Changes to a minibinder against lipoprotein LppU

The target was lipoprotein LppU from Mycolicibacterium: MKAGDCLKMSGTYEHPDASRVECGSNASNYKVISVLTGADQCPVDVDTYYSVRSAFSEETQTLCLDIDWITGGCMSIDPVNDKDPYRVDCADSSAPHRQRATEVLHGVSNVDQCASGVGYAYSERQFTVCVEDVS

The starting binder was: RLSAEELAELAEEILERFREAGEEIDAVAFLRIVRREYAELSGSFLSNTRMQIAKRALARYQREQRQ

The predicted pose of the binder on its target:
């Protein structure tokens, strides 16, 4: 795995399952931002991490992960229940908490410039993904 | 793992420490403290999507300081 690769993260917190998938595909929920040796080395604003112990190395490999945002695409995001986000059809009324990514603001770490007033600021890396609720 | 309400309370408690000290805090420094204390209390990693709860508290705090 390397920066820029995308993953399908699934399973439980105790038994997570991560597989490499095509970025922007229906299966993709996360993108690798960096590969480091510990989650505490990830930027404070990553969406999650995934750590593995390699059979070929005694060091832990930690993948720092953001949500694989696609402008115009929808994710089901439920931060209240701390569930992994997943890609959904924007019109799928059976999927809860649907949010469409509308734009990425660079050099901005707040949602005030988002048309909806809703989004996810990445305060250390200084960008904001604006969303709109479509649920 | 903390509930959304418990996370909001944690964020407010951290901000109150800075308010009582009369200190400004920037967003990255605040969020690092929140992530650290969340991990200490819950044993879990605080994701950026849940971090939005703490960011909302900080935004309100910063607006109040400017009033």
């Amino acid at each position: 795995m390397k920066a820029g690769d995308c993953l399908k993260m699934s399973g439980t917190y105790e038994h997570p399952d991560a597989s490499r998938v095509e970025c922007g595909s229906n299966a993709s929920n996360y993108k690798v931002i960096s590969v480091l040796t510990g989650a505490d080395q990830c930027p404070v604003d990553v969406d999650t991490y995934y750590s593995v112990r390699s059979a070929f190395s005694e060091e832990t490999q930690t993948l720092c992960l953001d949500i694989d945002w696609i402008t115009g695409g929808c994710m089901s995001i439920d931060p209240v229940n701390d569930k992994d986000p997943y890609r959904v059809d924007c019109a799928d009324s059976s999927a809860p908490h649907r949010q469409r990514a509308t734009e990425v603001l660079h050099g901005v770490s707040n949602v005030d410039q988002c048309a909806s007033g809703v989004g996810y600021a990445y305060s250390e890396r200084q960008f904001t993904v604006c969303v709109e609720d479509v649920s | 793992r903390l509930s959304a309400e418990e996370l909001a309370e944690l964020a407010e408690e951290i901000l109150e420490r800075f308010r009582e000290a009369g200190e400004e805090i920037d967003a990255v420094a605040f969020l690092r403290i929140v992530r650290r204390e969340y991990a200490e209390l819950s044993g879990s990693f605080l994701s950026n999507t849940r971090m939005q709860i703490a960011k909302r508290a900080l935004a309100r705090y910063q607006r109040e300081q400017r009033q």

All structures and effects on binding were predicted by computer rather than measured.

1. The starting binder served as the current lead, and the first change was Gln52 to Ala, in helix 3, where the glutamine rested against the target's Tyr120. Once alanine was introduced, the predicted interaction persisted essentially unaltered. The binder shifted position and Ala52 found no lasting partner, suggesting that the original contact contributed little. The change was not kept.

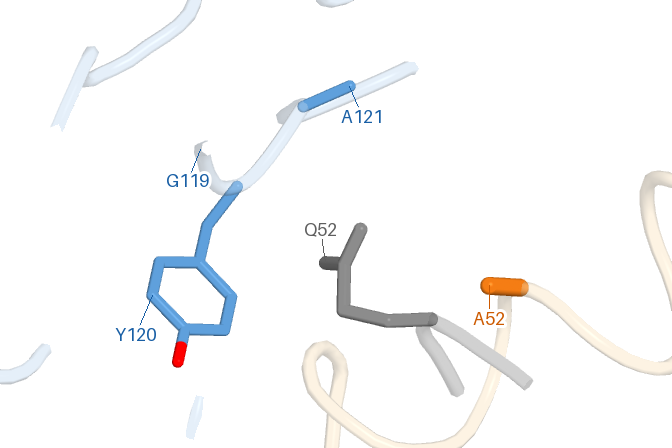
Gln52 to Ala near the target's Tyr120, with the old side chain gray, the new one orange and target residues blue. Each close-up shows one of several predicted models, with close polar atoms joined by dashes; the text follows the consensus of the predictions, so the two can differ.

2. Next came Arg1 to Phe, at the binder's N-terminus, where the arginine lay against the target's Asp82. With this variant adopted, the binder was predicted to bind much as before. The mutant could not be placed reliably on the target, but the positive side chain seemed dispensable here. The lead stayed.

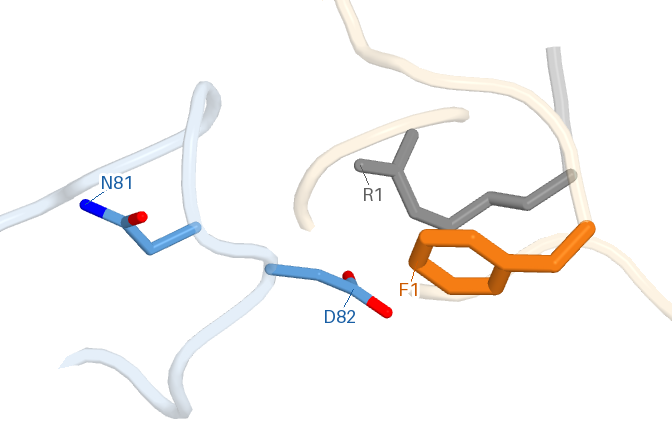
Arg1 to Phe beside the target's Asn81 and Asp82.

3. Met51 to Ile changed a helix 3 residue that only grazed the target's Val44. In the prediction, it appeared to have no real effect on binding, and it was set aside. The mutant's placement was uncertain, though so marginal a contact may have left little to lose.

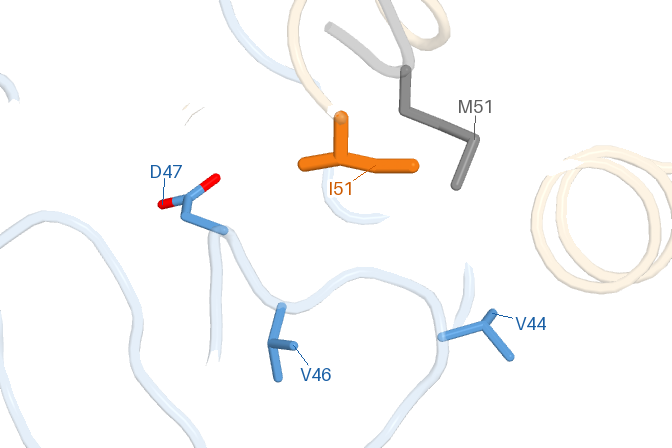
Met51 to Ile near the target's Val44, Val46 and Asp47.

4. Arg50 to Gln altered a helix 3 residue that hydrogen-bonded to the backbone of the target's Pro79 and leaned on Pro79 and Asp82. The modelled grip neither tightened nor loosened appreciably, and the lead remained. No dependable arrangement emerged, but glutamine, being fairly long and able to donate hydrogen bonds, might have covered part of arginine's role.

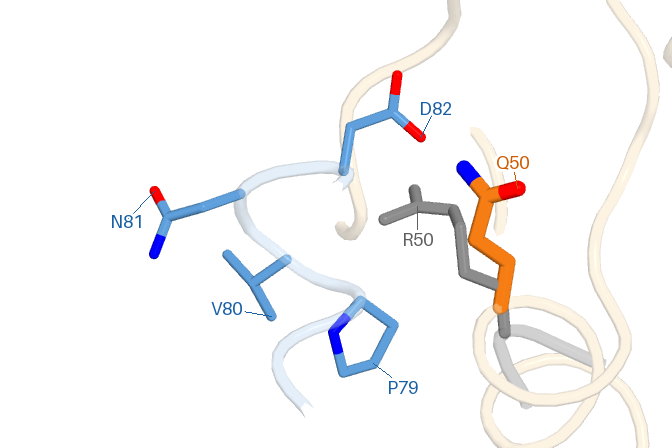
Arg50 to Gln beside the target's loop from Pro79 to Asp82.

5. Arg50 to Gly changed the same partner of the target's Pro79 and Asp82. This mutation compromised predicted affinity and was dropped. Its geometry was unresolved. Since glutamine had been tolerated, the likely cost lay less in the charge than in losing the whole side chain, or in glycine's tendency to destabilize helices.

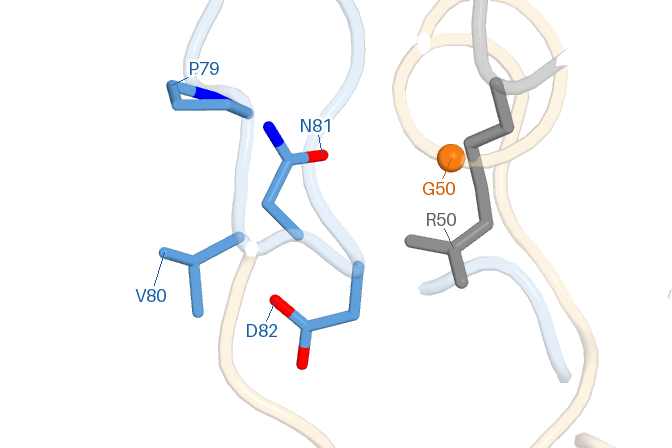
Arg50 to Gly next to the target's Pro79 and Asp82.

6. Arg32 to Phe, in helix 2, replaced a residue that formed a salt bridge with the target's Glu124. Once phenylalanine was introduced, the computed interaction remained about the same. The ring settled on the target's Val44, while the binder's Arg35 lost its contact there. New hydrophobic packing may have just offset the losses, and the lead stood.

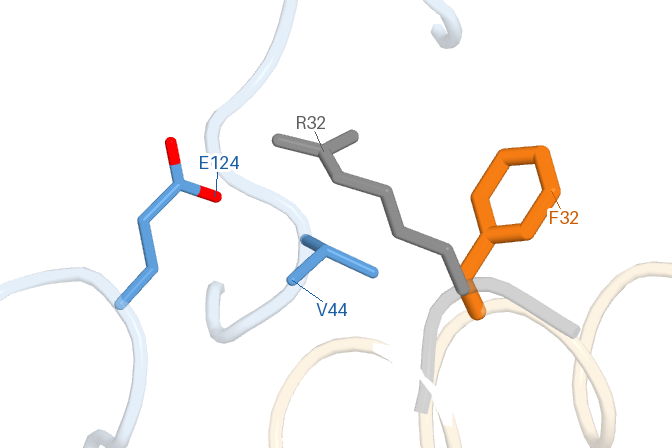
Arg32 to Phe with the target's Val44 and Glu124.

7. Gln52 to Val returned to the helix 3 residue lying on the target's Tyr120. This variant was expected to bind about as tightly as the current lead, which was retained. Val52 met the target's Pro79 instead, and the binder's Val28 left the target's Glu124. As with alanine, the result suggested that this arrangement did not depend on glutamine.

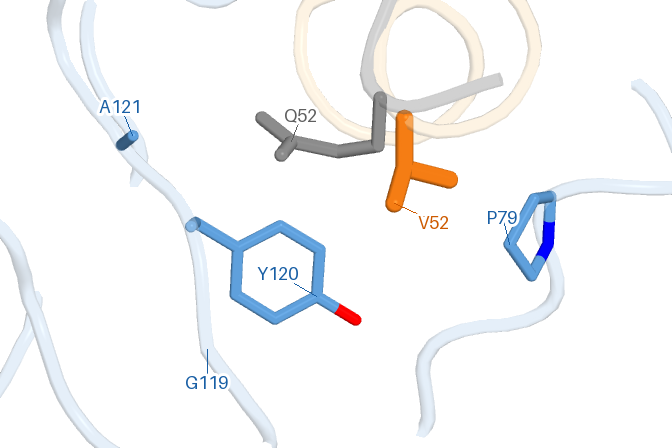
Gln52 to Val with the target's Pro79 and Tyr120.

8. Ser47 to Arg changed the loop before helix 3, where the serine brushed the target's Asp47 and Asp82. The change appeared to impair modelled binding and was discarded. There was no trustworthy structure to explain it. Although the acidic neighbors might have welcomed a positive charge, arginine was perhaps too bulky, or serine may have helped cap the helix.

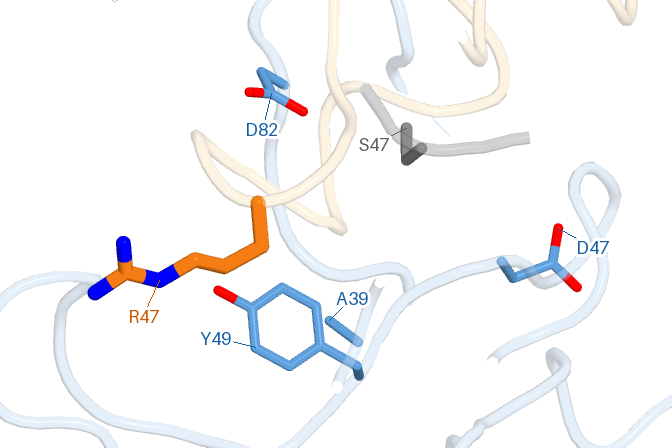
Ser47 to Arg near the target's Asp47 and Asp82, with the mutant overlaid on the earlier design's pose.

9. Met51 to Leu revisited the light contact between helix 3 and the target's Val44. The predicted grip was neither noticeably tighter nor looser, so methionine stayed. Placement was again unclear, but the results with leucine and isoleucine together implied little preference among similarly sized hydrophobic residues.

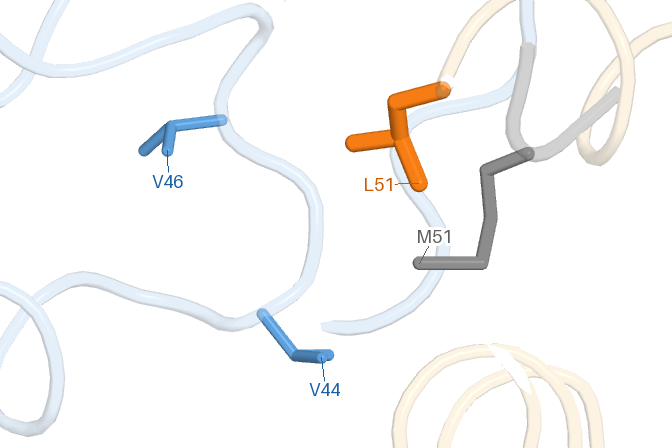
Met51 to Leu near the target's Val44 and Val46.

10. Ala27 to His changed a helix 2 residue that just reached the target's Ser123. The mutation spared predicted affinity without improving it, and was not adopted. Histidine also merely skimmed Ser123, while the binder's Gln52 came off the target's Tyr120. This position probably lay too near the rim to matter much.

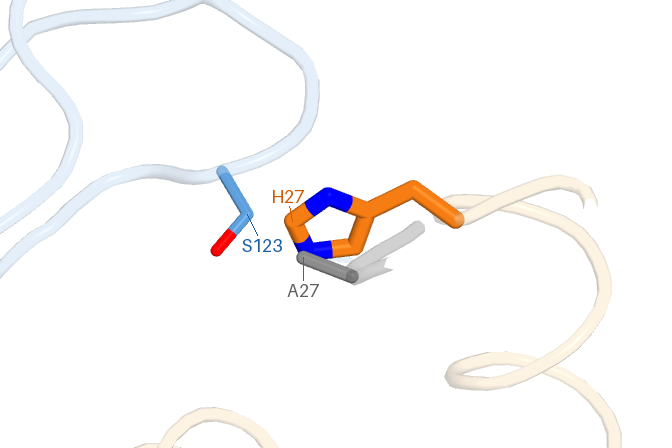
Ala27 to His beside the target's Ser123.

11. Asn48 to Leu came at the start of helix 3. The asparagine packed against the target's Asp45, Asp47 and Tyr122 and hydrogen-bonded to the backbone of its Ala121. Once leucine was introduced, the predicted interaction weakened, and the lead held. The mutant had no well-defined position, but a large, branched hydrophobic side chain may have fitted poorly in this partly acidic spot.

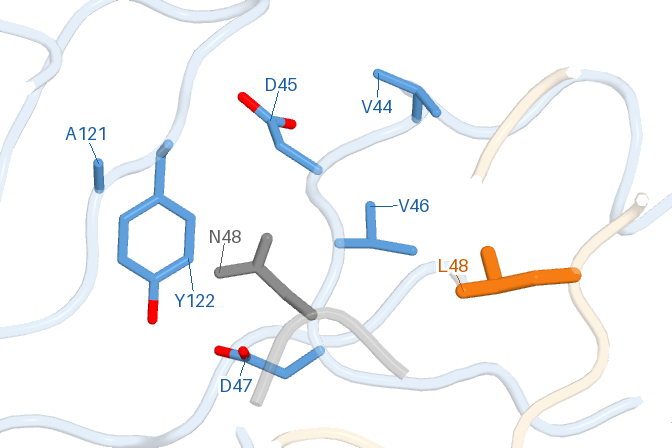
Asn48 to Leu near the target's Asp45, Asp47, Ala121 and Tyr122, with the mutant overlaid on the earlier design's pose.

12. Ala4 to Ser, in helix 1, changed a residue in faint contact with the target's Val80. The variant was computed to bind as before and was left behind. Serine stayed equally peripheral, so its hydroxyl apparently offered little. Elsewhere, the binder's Phe45 picked up the target's Ala39, while its Gln52 lost the target's Tyr120.

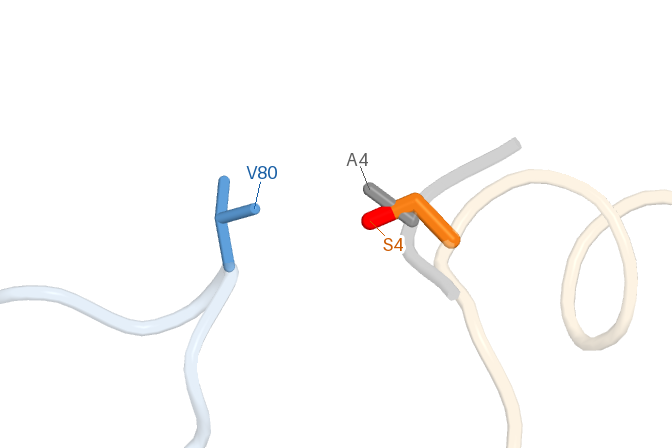
Ala4 to Ser near the target's Val80.

13. Arg35 to Tyr replaced a helix 2 residue resting on the target's Val44. In the model, this appeared to impair binding, so arginine was kept. Without a reliable structure the cause remained open, though a rigid ring may have suited this surface less than a flexible, charged side chain.

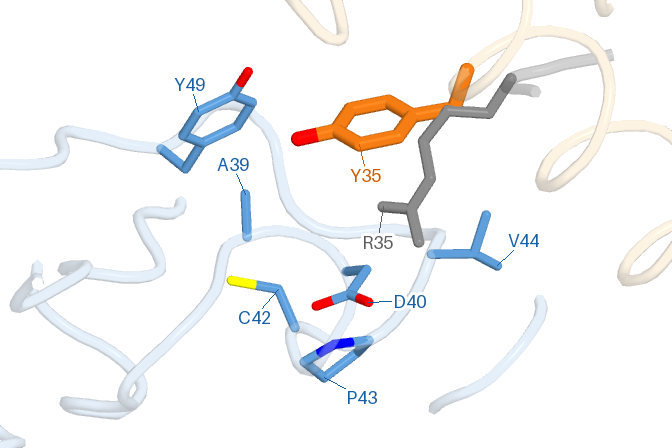
Arg35 to Tyr near the target's Pro43, Val44 and Tyr49.

14. Ala4 to Val again changed the helix 1 residue at the edge of the target's Val80. The expected grip neither tightened nor loosened to any real degree. Valine did pack against Val80, but a small hydrophobic contact at the margin presumably counted for little. The starting binder remained the current lead.

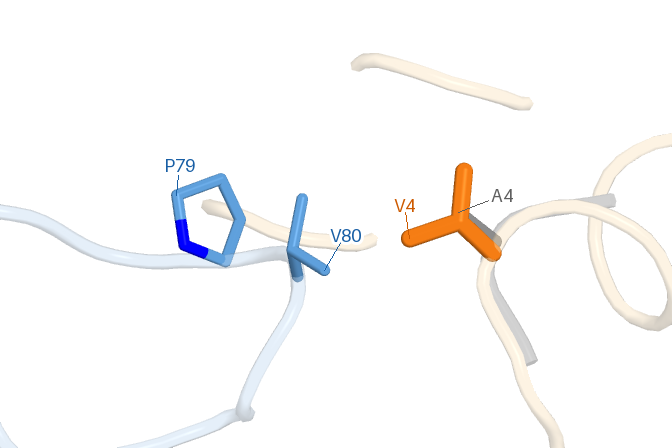
Ala4 to Val beside the target's Pro79 and Val80.

15. Asn48 to Ala returned to the helix 3 residue that touched the target's Asp45, Asp47 and Tyr122 and bonded to its Ala121 backbone. The mutation greatly boosted predicted affinity, and this mutant became the current lead. Ala48 nestled against the target's Tyr30, Asp47, Thr48 and Pro85. The binder's Leu31 now reached the target's Asp45, its Phe45 reached the target's Tyr13, and its Leu46 backbone hydrogen-bonded to the target's Thr48. Given the result with leucine, small size was probably the key: a methyl group could enter a tight recess and let the neighboring loop draw close.

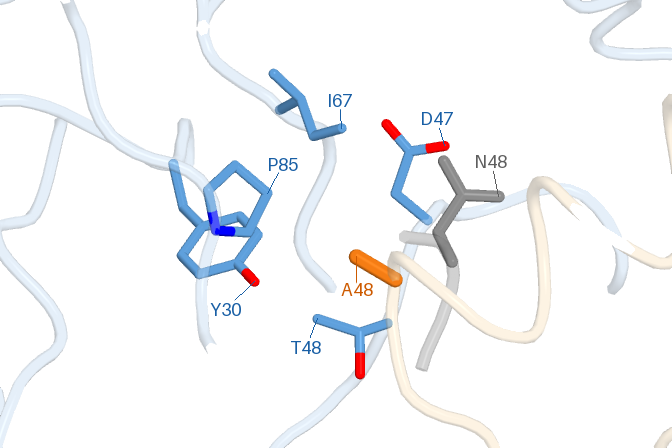
Asn48 to Ala among the target's Tyr30, Asp47, Thr48, Ile67 and Pro85, with the old binder overlaid on the new pose.

16. Thr49 to Ser was made in helix 3 of the Ala48 lead, where the threonine hydrogen-bonded to the target's Asp82. Once serine was introduced, the predicted interaction strengthened, and the change was carried forward. Ser49 only brushed the target's Ile77, Asp78, Pro79 and Asp82, and Ala48 lost the target's Tyr30. However, the binder's Arg50 gained a salt bridge with Asp82 and moved its hydrogen bond from the backbone of the target's Val80 to that of Pro79. Removing a methyl group may have let this loop settle against the arginine.

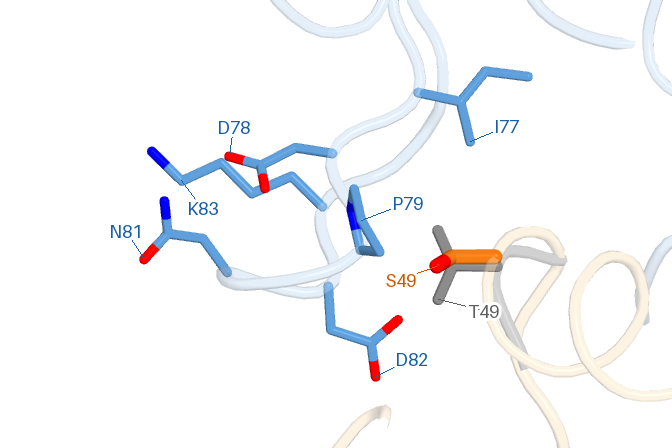
Thr49 to Ser beside the target's Ile77, Asp78, Pro79 and Asp82.

The best design, carrying Ala48 and Ser49, was predicted to bind far better than the starting binder, with a confidently modelled interface: RLSAEELAELAEEILERFREAGEEIDAVAFLRIVRREYAELSGSFLSASRMQIAKRALARYQREQRQ

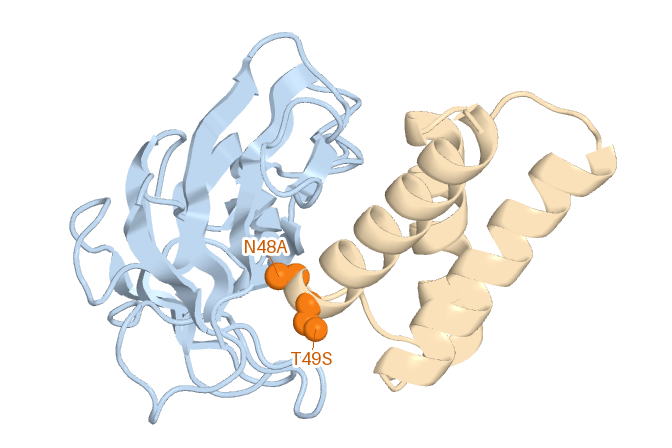
The final complex, with the target pale blue, the binder pale orange and the changed side chains as orange spheres.

Above all, the predictions favored small side chains at the start of helix 3: alanine at binder position 48, against the target's Asp47, Thr48, Ile67 and Pro85, and serine at 49. Position 50 seemed to want a long polar side chain, with arginine engaging the target's Pro79 backbone and Asp82. In the preceding loop, the aromatic Phe45 lay on the target's Tyr13, Tyr49 and Tyr50, and the small, polar Ser47 hydrogen-bonded to its Asp82.

Around this core, the binder's hydrophobic Val28 and Leu31 covered the target's Val44, while its Arg35 bonded to the backbone there. The binder's Gln52, Lys55 and Arg56 gathered around the target's Tyr120, and its Arg1, Arg56 and Arg66 paired with the target's Asp82, Asp133 and Asp112, respectively, although many of these contacts were never tested individually.

The predictions argued against leucine at binder position 48, arginine at 47, glycine at 50 and tyrosine at 35. Positions 1, 4, 27, 32, 51 and 52 tolerated the changes tried, but only in the starting binder, so they might be less forgiving in the final arrangement.